Scientist: The target is a response regulator from Cystobacterineae, possibly a single domain of it: MRVLVVSPHAASRALLSRFLDAEPDVEVSATGEPDDAFASIKENKPALVVVDLRRPDEDHPLFLGLLRKRHPSLPVISLVPGRLRIFDGRSERVREAHGDTAEALHHLMGSVLQATRDLLAQHLLRMLRPPVGRA

The starting binder is a nanobody: EVQLVESGGGLVQPGGSLTLSCAASGFPFRVLVDAWYRQAPGKKRELVAGIDSDGITVYDDSVKGRFTISRDNAKNSVYLQMNSLRAEDTAVYYCARKIFRSAGRSEFVWGQGTLVTVSS

Structure prediction before any mutation:
């Protein structure tokens, strides 16, 4: 399962990538540029995009709008200040991050990891079929 | 030098229509996205509409169905057709263009803005 991380901040991009790369069966790629993200999505077809939007940027609404239009069923996790927005391919849910910075970061990473695991489980169930073998 | 020059702003009554134009000039670059942003007094600059190189359009929910972004590549121009204007549409409107520069970097180029006032 391929996961694409989009973050303009090298330290955050590296942290997100290392956290997700520790998960079995996850292959992480990362970019700091939205335009590279679209090229990577088209070529590599990731199962999930994780977007770091914690620093305000006028490009973010445009990027998210185009991402949803180009790939309407692609799951997206958006990291925003104090919240995690999780689009599972059909609907969006919000998870709030509360507590001190360390607790908020841990909760956020746990939520990202759980959403990734859920997508992997769904993908594996679609690929795994009962044996059609005849005795 | 890449330049964006907006025109077509002015005073209009509620329910009226206005067309904004953005003329682009400068060195050739690969254009990735053209967009209109607006900034009302005391508010952040916000996305109004965008159109990418494949012609895919996006709109802010507050303008969907009333505004239409379009591009004329022959004139190197981008337009915003604004219909059914409301007082809350009053803002300075900015044309923005995202271009690909060297070394895999992209950037926005911004116009100087054109004022739209919707008032009785």
């Amino acid at each position: 399962m391929r996961v694409l991380v989009v973050s303009p901040h090298a330290a955050s991009r590296a942290l997100l990538s290392r956290f997700l790369d520790a998960e079995p069966d996850v292959e992480v790629s990362a970019t700091g540029e939205p335009d590279d993200a679209f090229a990577s999505i088209k070529e590599n077809k990731p199962a999930l995009v994780v977007v770091d939007l914690r620093r305000p940027d006028e490009d973010h609404p445009l990027f998210l709008g185009l991402l949803r239009k180009r790939h309407p069923s692609l799951p997206v996790i958006s990291l925003v200040p104090g919240r995690l927005r999780i689009f599972d391919g059909r609907s969006e849910r919000v998870r709030e991050a509360h507590g001190d910075t360390a607790e908020a970061l841990h909760h956020l990473m746990g939520s990202v990891l759980q959403a990734t695991r859920d997508l992997l489980a769904q993908h594996l169930l679609r690929m795994l079929r009962p044996p059609v073998g005849r005795a | 030098e890449v330049q964006l020059v907006e025109s077509g702003g002015g005073l209009v009554q509620p329910g009226g229509s206005l067309t904004l134009s953005c003329a682009a000039s400068g060195f050739p670059f690969r254009v990735l996205v053209d967009a209109w942003y607006r900034q009302a007094p005391g508010k952040k600059r916000e996305l109004v509409a965008g159109i990418d190189s494949d012609g895919i359009t996006v709109y802010d929910d507050s303008v969907k169905g009333r505004f239409t972004i379009s591009r004329d590549n022959a004139k190197n121009s981008v337009y915003l057709q604004m219909n059914s204007l409301r007082a809350e549409d009053t803002a300075v409107y900015y044309c923005a263009r995202k271009i690909f520069r060297s070394a895999g970097r992209s950037e926005f180029v911004w116009g100087q803005g054109t004022l739209v006032t919707v008032s009785s």

Numbering each chain sequentially, where do they meet?

Colleague: At a mostly helical site. The target's P61, L62, G65 and L66 form a nonpolar patch, accompanied by acidic E33, D35, D36, E58 and D59 and basic K69 and R70. Every structure and outcome here is a computed prediction, with no laboratory measurement behind it.

Scientist: The binder's V33, in CDR1, rests against target L62 and L66. What would you expect from V33I?

Colleague: Expect weaker binding, likely. No reliable complex emerges, but the extra carbon may crowd those leucines. The start remains the running best.

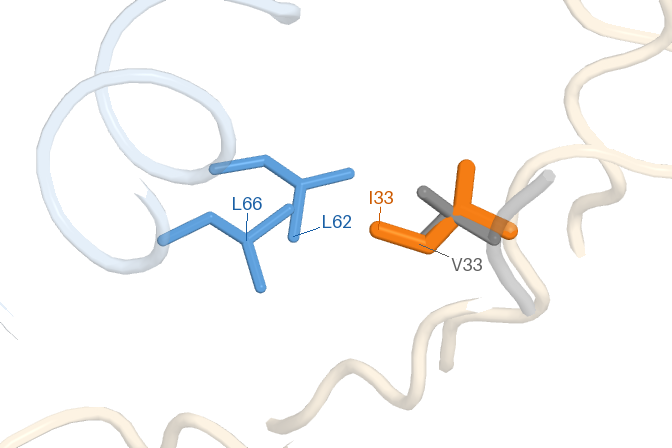
V33I beside target L62 and L66, with the old side chain gray, the new one orange and target residues blue. Dashes in these pictures mark polar contacts in a single prediction; the discussion ignores those that don't recur across predictions.

Scientist: The binder's I56, in CDR2, touches target L66 and K69, while its F108, in CDR3, touches target D59 and L62. If we make I56D/F108D, do we lose affinity?

Colleague: Yes, predicted affinity falls sharply, and the binder's placement becomes uncertain. Burying carboxylates against leucines is probably costly, though neither substitution can be blamed alone.

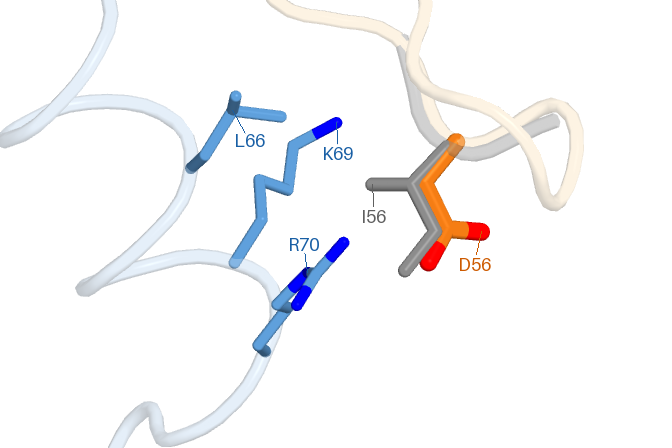
I56D overlaid on the earlier pose, with target L66, K69 and R70.

Scientist: In CDR3, K98 forms salt bridges with target D35 and D59. Does the K98F candidate hold on more tightly?

Colleague: Seemingly not; its modelled grip loosens greatly, with no dependable pose. Phenylalanine presumably leaves those aspartates without their positive partner.

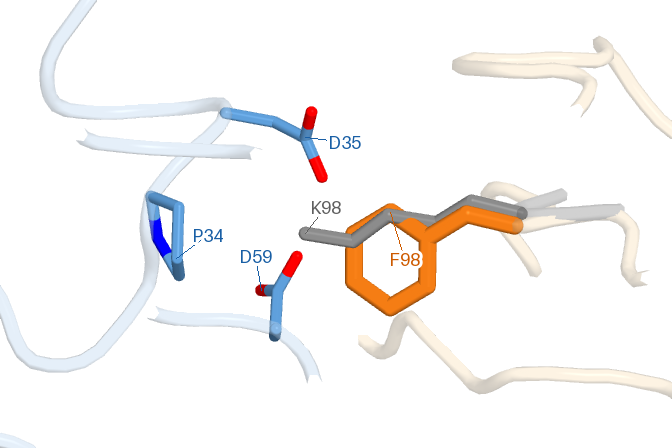
K98F overlaid on the earlier pose, with target P34, D35 and D59.

Scientist: Back to the binder's V33, against target L62 and L66. Does V33T bring stronger binding than the running best?

Colleague: Yes, stronger binding is predicted, and V33T is carried forward. Threonine keeps the contact with target L62 but drops L66, so contacts alone don't explain the gain. Unlike isoleucine, it stays near valine's size, and its hydroxyl may suit a partly exposed position.

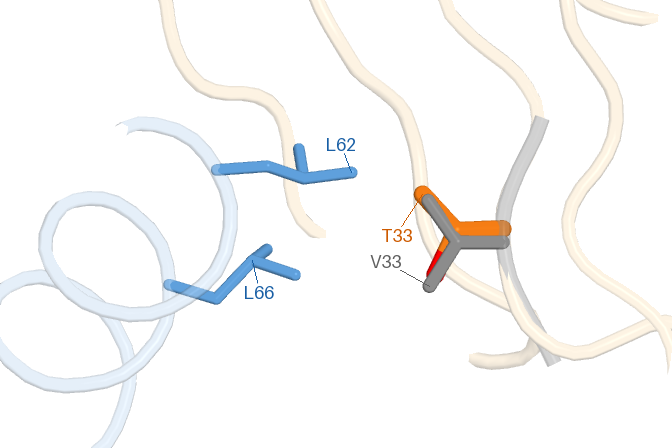
V33T beside target L62 and L66.

Scientist: R105, in CDR3, only grazes target E33. Would R105Y raise or lower binding?

Colleague: Neither; predicted binding is about the same. Tyrosine also just brushes target E33, suggesting a peripheral position. The binder's I56 loses contact with target L66, at no evident cost. We keep arginine.

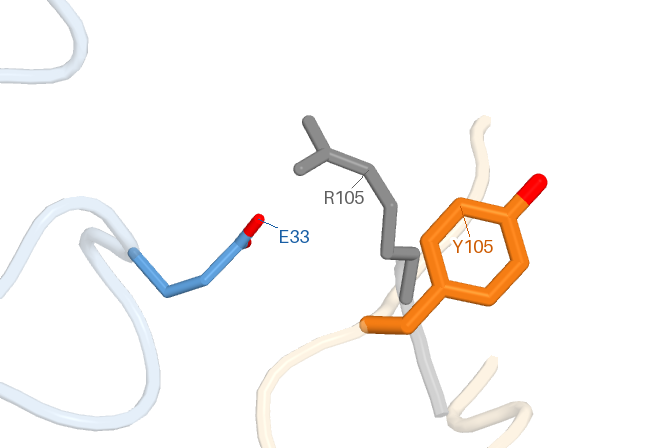
R105Y beside target E33.

Scientist: The binder's A35, in CDR1, lightly touches target L62. Its D52, in CDR2, lies against target L66 and forms a salt bridge with R70. What would you expect from A35G/D52I?

Colleague: Expect much weaker binding, with no trustworthy arrangement of the chains. Isoleucine cannot make the salt bridge, and glycine may loosen the backbone, but this candidate doesn't separate those effects.

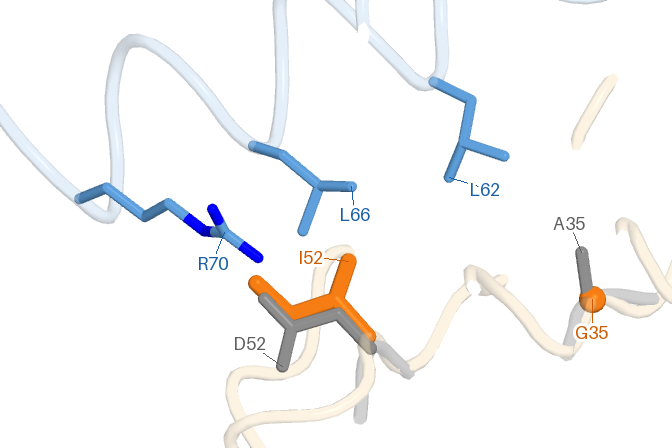
A35G/D52I overlaid on the earlier pose, with target L62, L66 and R70.

Scientist: G50, in CDR2, just reaches target L62. If we make G50V, do we lose affinity?

Colleague: Yes, computed affinity falls steeply. The resulting geometry is uncertain, but glycine's lack of a side chain may be what leaves room for the target's leucine.

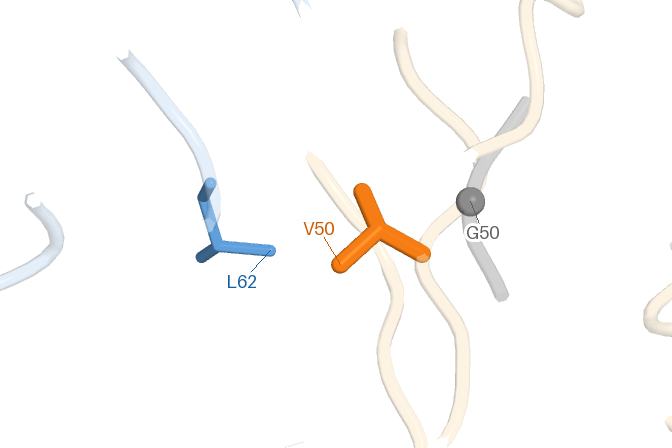
G50V beside target L62.

Scientist: The binder's K98 pairs with target D35 and D59 and also lies against the latter. Does K98Y hold on more tightly?

Colleague: Seemingly not; its predicted grip is far looser, and no convincing complex forms. Tyrosine can donate a hydrogen bond, but that is probably a poor replacement for a charge between aspartates.

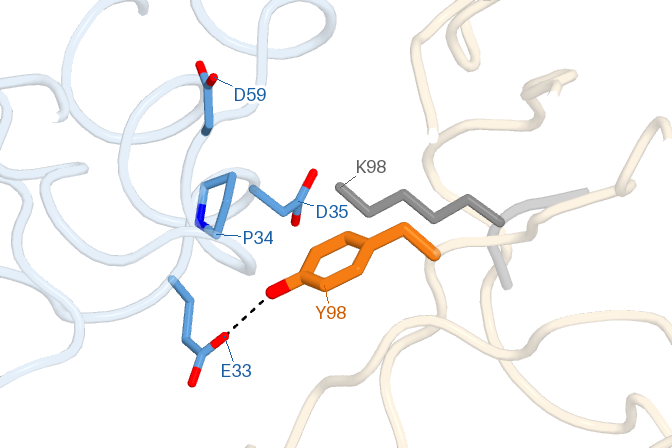
K98Y among target E33, P34, D35 and D59.

Scientist: At that same lysine, bridging target D35 and D59, does K98R bring stronger binding?

Colleague: No, predicted binding weakens greatly, again without a reliable pose. Positive charge alone is apparently insufficient. Arginine's longer, broader end may not fit where lysine's compact ammonium group does.

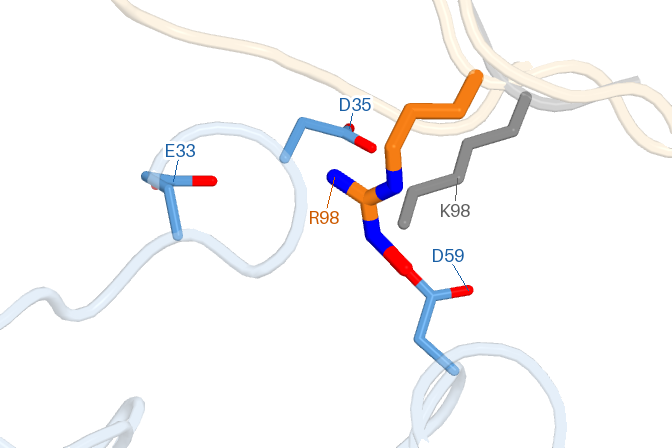
K98R among target E33, D35 and D59.

Scientist: V58, in CDR2, covers target G65 and L66, and the binder's K98 holds those aspartates. Would V58F/K98H raise or lower binding?

Colleague: Lower it substantially, by prediction, leaving the contacts unresolved. Histidine is shorter than lysine and mostly neutral, and phenylalanine may crowd the helix. Losing lysine could suffice, so this says little about V58F itself.

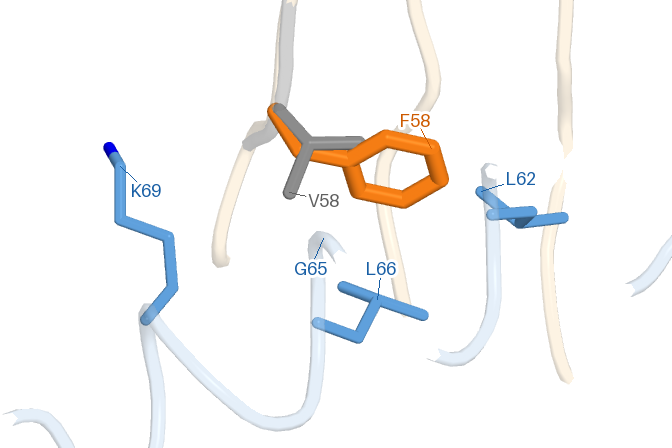
V58F overlaid on the earlier pose, with target L62, G65, L66 and K69.

Scientist: S102, in CDR3, makes no lasting contact with the target. What would you expect from S102G?

Colleague: Expect roughly unchanged binding. Glycine doesn't engage the target either, which probably explains the indifference. Serine stays.

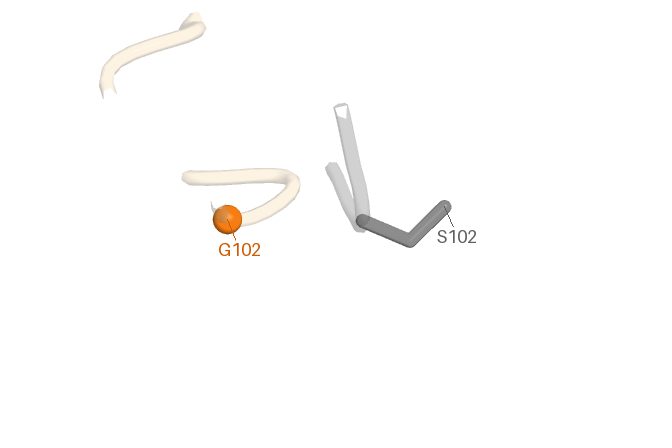
S102G, with the old binder overlaid on the new pose and no target residue near enough to draw.

Scientist: Further along CDR3, S106 hydrogen-bonds to target D35. If we make S106A, do we lose affinity?

Colleague: No, predicted affinity is kept, though the substitution isn't adopted. Alanine merely skims target D35, so the hydrogen bond seems to contribute little, perhaps because water can replace it.

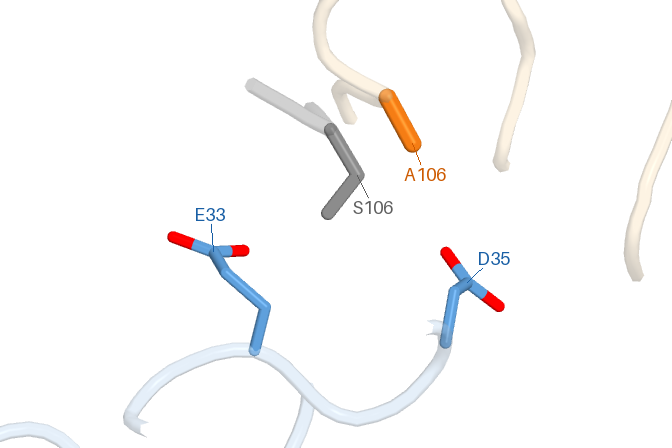
S106A beside target E33 and D35.

Scientist: Replacing that same serine, bonded to target D35, does S106H hold on more tightly?

Colleague: Seemingly not; its modelled grip stays similar. Histidine hydrogen-bonds to target E33 and leans against both E33 and D35. The cost of shedding water may offset the added contact. The running best still carries only V33T.

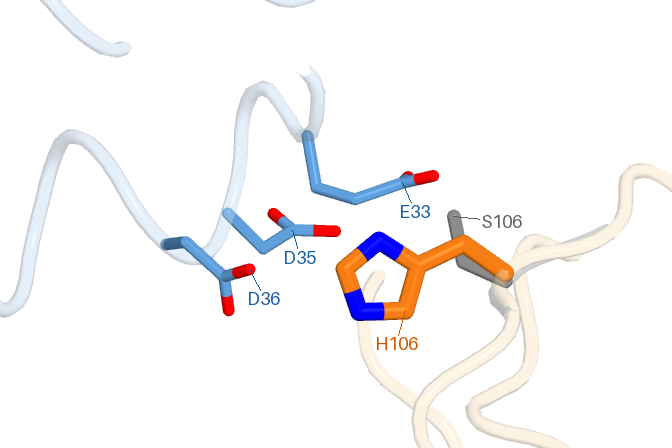
S106H beside target E33, D35 and D36.

Scientist: The binder's D52 touches target L66 and pairs with R70. Does D52L bring stronger binding than the running best?

Colleague: No, computed binding is much weaker, and the binder cannot be placed with confidence. Leucine might suit target L66, but it cannot balance the charge of R70. With no accompanying substitution, this points more directly to the salt bridge mattering.

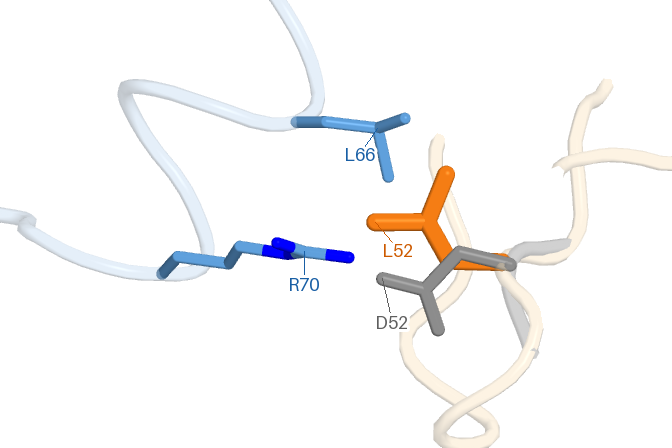
D52L overlaid on the earlier pose, with target L66 and R70.

Scientist: In CDR3, F100 has no persistent target contact, while F108 rests on target D59 and L62. Would F100R/F108P raise or lower binding?

Colleague: Raise it greatly, the prediction says, and both join V33T in the running best. The binder's R100 forms a salt bridge with target D36, its P108 makes no consistent contact, and its framework R45 now also nestles against target E58. Extra positive charge plausibly suits this acidic stretch, and proline may help shape the loop, but neither gets the credit alone.

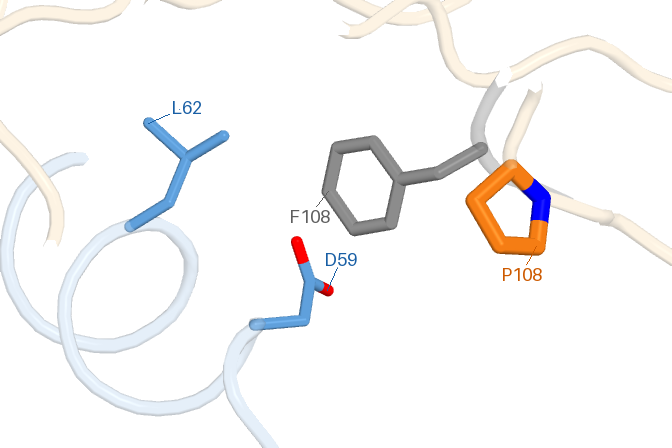
F108P beside target D59 and L62.

Scientist: The binder's G50 grazes target L62, and its V58 covers target G65 and L66. What would you expect from G50H/V58L?

Colleague: Expect far weaker binding, with no credible pose. Histidine may occupy space the target needs, as suspected for G50V, although the leucine could contribute too.

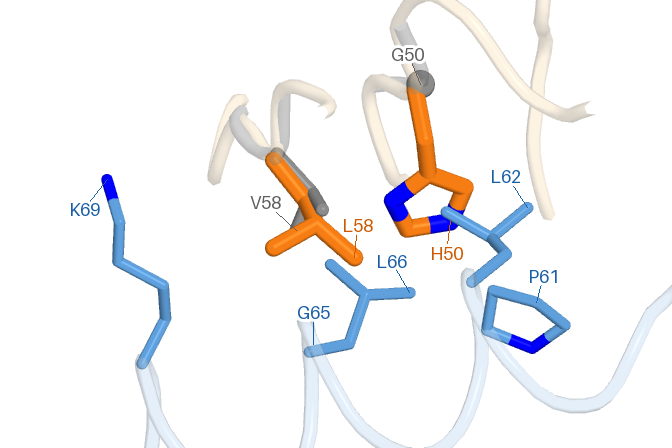
G50H/V58L overlaid on the earlier pose, with target P61, L62, G65, L66 and K69.

Scientist: T57, in CDR2, makes a backbone hydrogen bond to target K69, while the binder's V58 sits on target G65 and L66. If we make T57I/V58L, do we lose affinity?

Colleague: Yes, predicted affinity falls. Isoleucine preserves the backbone bond, but the new leucine touches target L62 and G65, giving up L66, and the binder's I56 loses a contact with target R70. The longer leucine may shift the fit along the helix, though its effect isn't isolated.

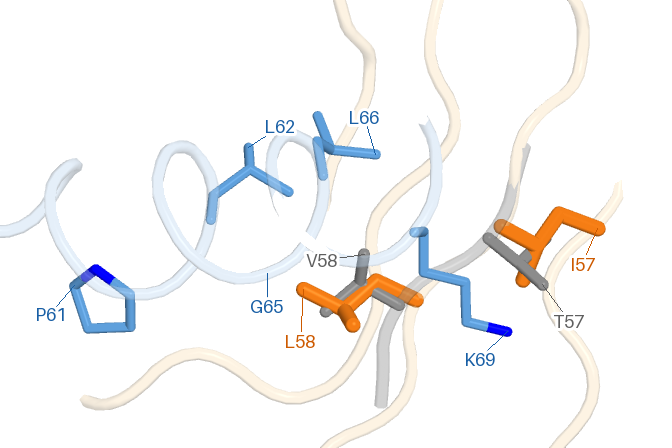
T57I/V58L beside target P61, L62, G65, L66 and K69.

Scientist: With the binder's V58 on target G65 and L66, and its R100 paired with target D36, does V58N/R100H hold on more tightly?

Colleague: Seemingly not; its computed grip loosens dramatically, and no clear binding mode remains. Asparagine brings a polar amide to a nonpolar patch, and histidine probably forfeits the salt bridge. Either or both could be responsible.

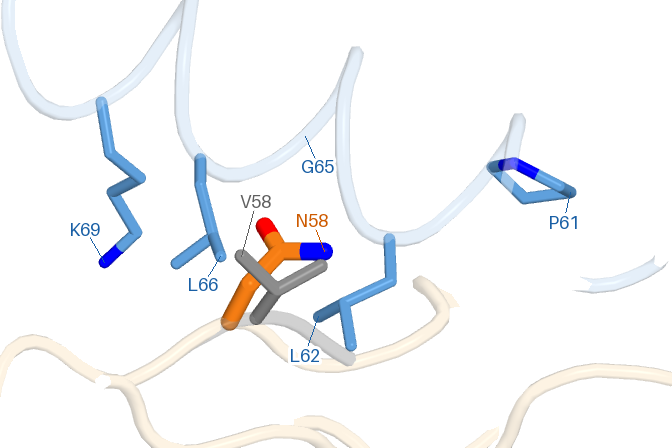
V58N beside target P61, L62, G65, L66 and K69.

Scientist: Which candidate ranks highest overall?

Colleague: V33T/F100R/F108P, with a confidently modelled interface and far stronger predicted binding than the start: EVQLVESGGGLVQPGGSLTLSCAASGFPFRVLTDAWYRQAPGKKRELVAGIDSDGITVYDDSVKGRFTISRDNAKNSVYLQMNSLRAEDTAVYYCARKIRRSAGRSEPVWGQGTLVTVSS

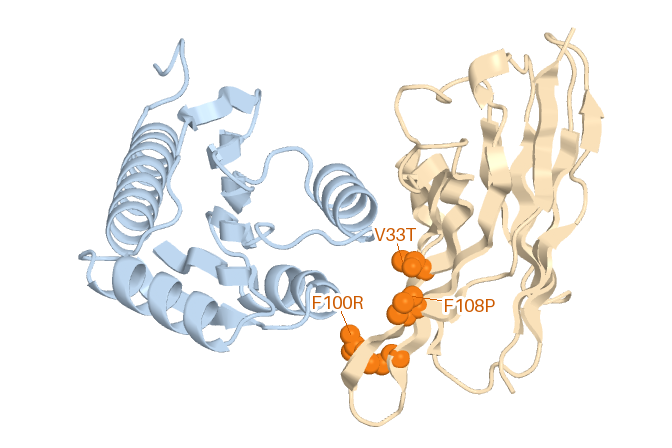
The final complex, target pale blue and binder pale orange, with side chains that differ from the start as orange spheres.

Scientist: So what does this target want from a binder?

Colleague: The predictions favor matched charges around a closely fitted nonpolar patch. That means lysine at binder position 98 for target D35 and D59, where even arginine fares badly, and aspartate at 52 for target R70, which the binder's D54 also pairs with. Arginine at binder position 100, reaching target D36, is favored together with proline at 108.

Over target L62, G65 and L66, they favor the binder's compact T33, G50 with no side chain, and nonpolar I56 and V58. Its framework contributes too, with Y37, R45 and W110 around target E58 and L47 against target P61 and L62, although no candidate varies those.

Binder positions 102, 105 and 106 tolerate the substitutions tried without benefiting. The predictions argue against added bulk at binder positions 33 and 50 and against replacing its K98 or D52. Less certainly, since the evidence comes from paired substitutions, they also disfavor acids at 56 and 108, and larger or polar side chains at 58.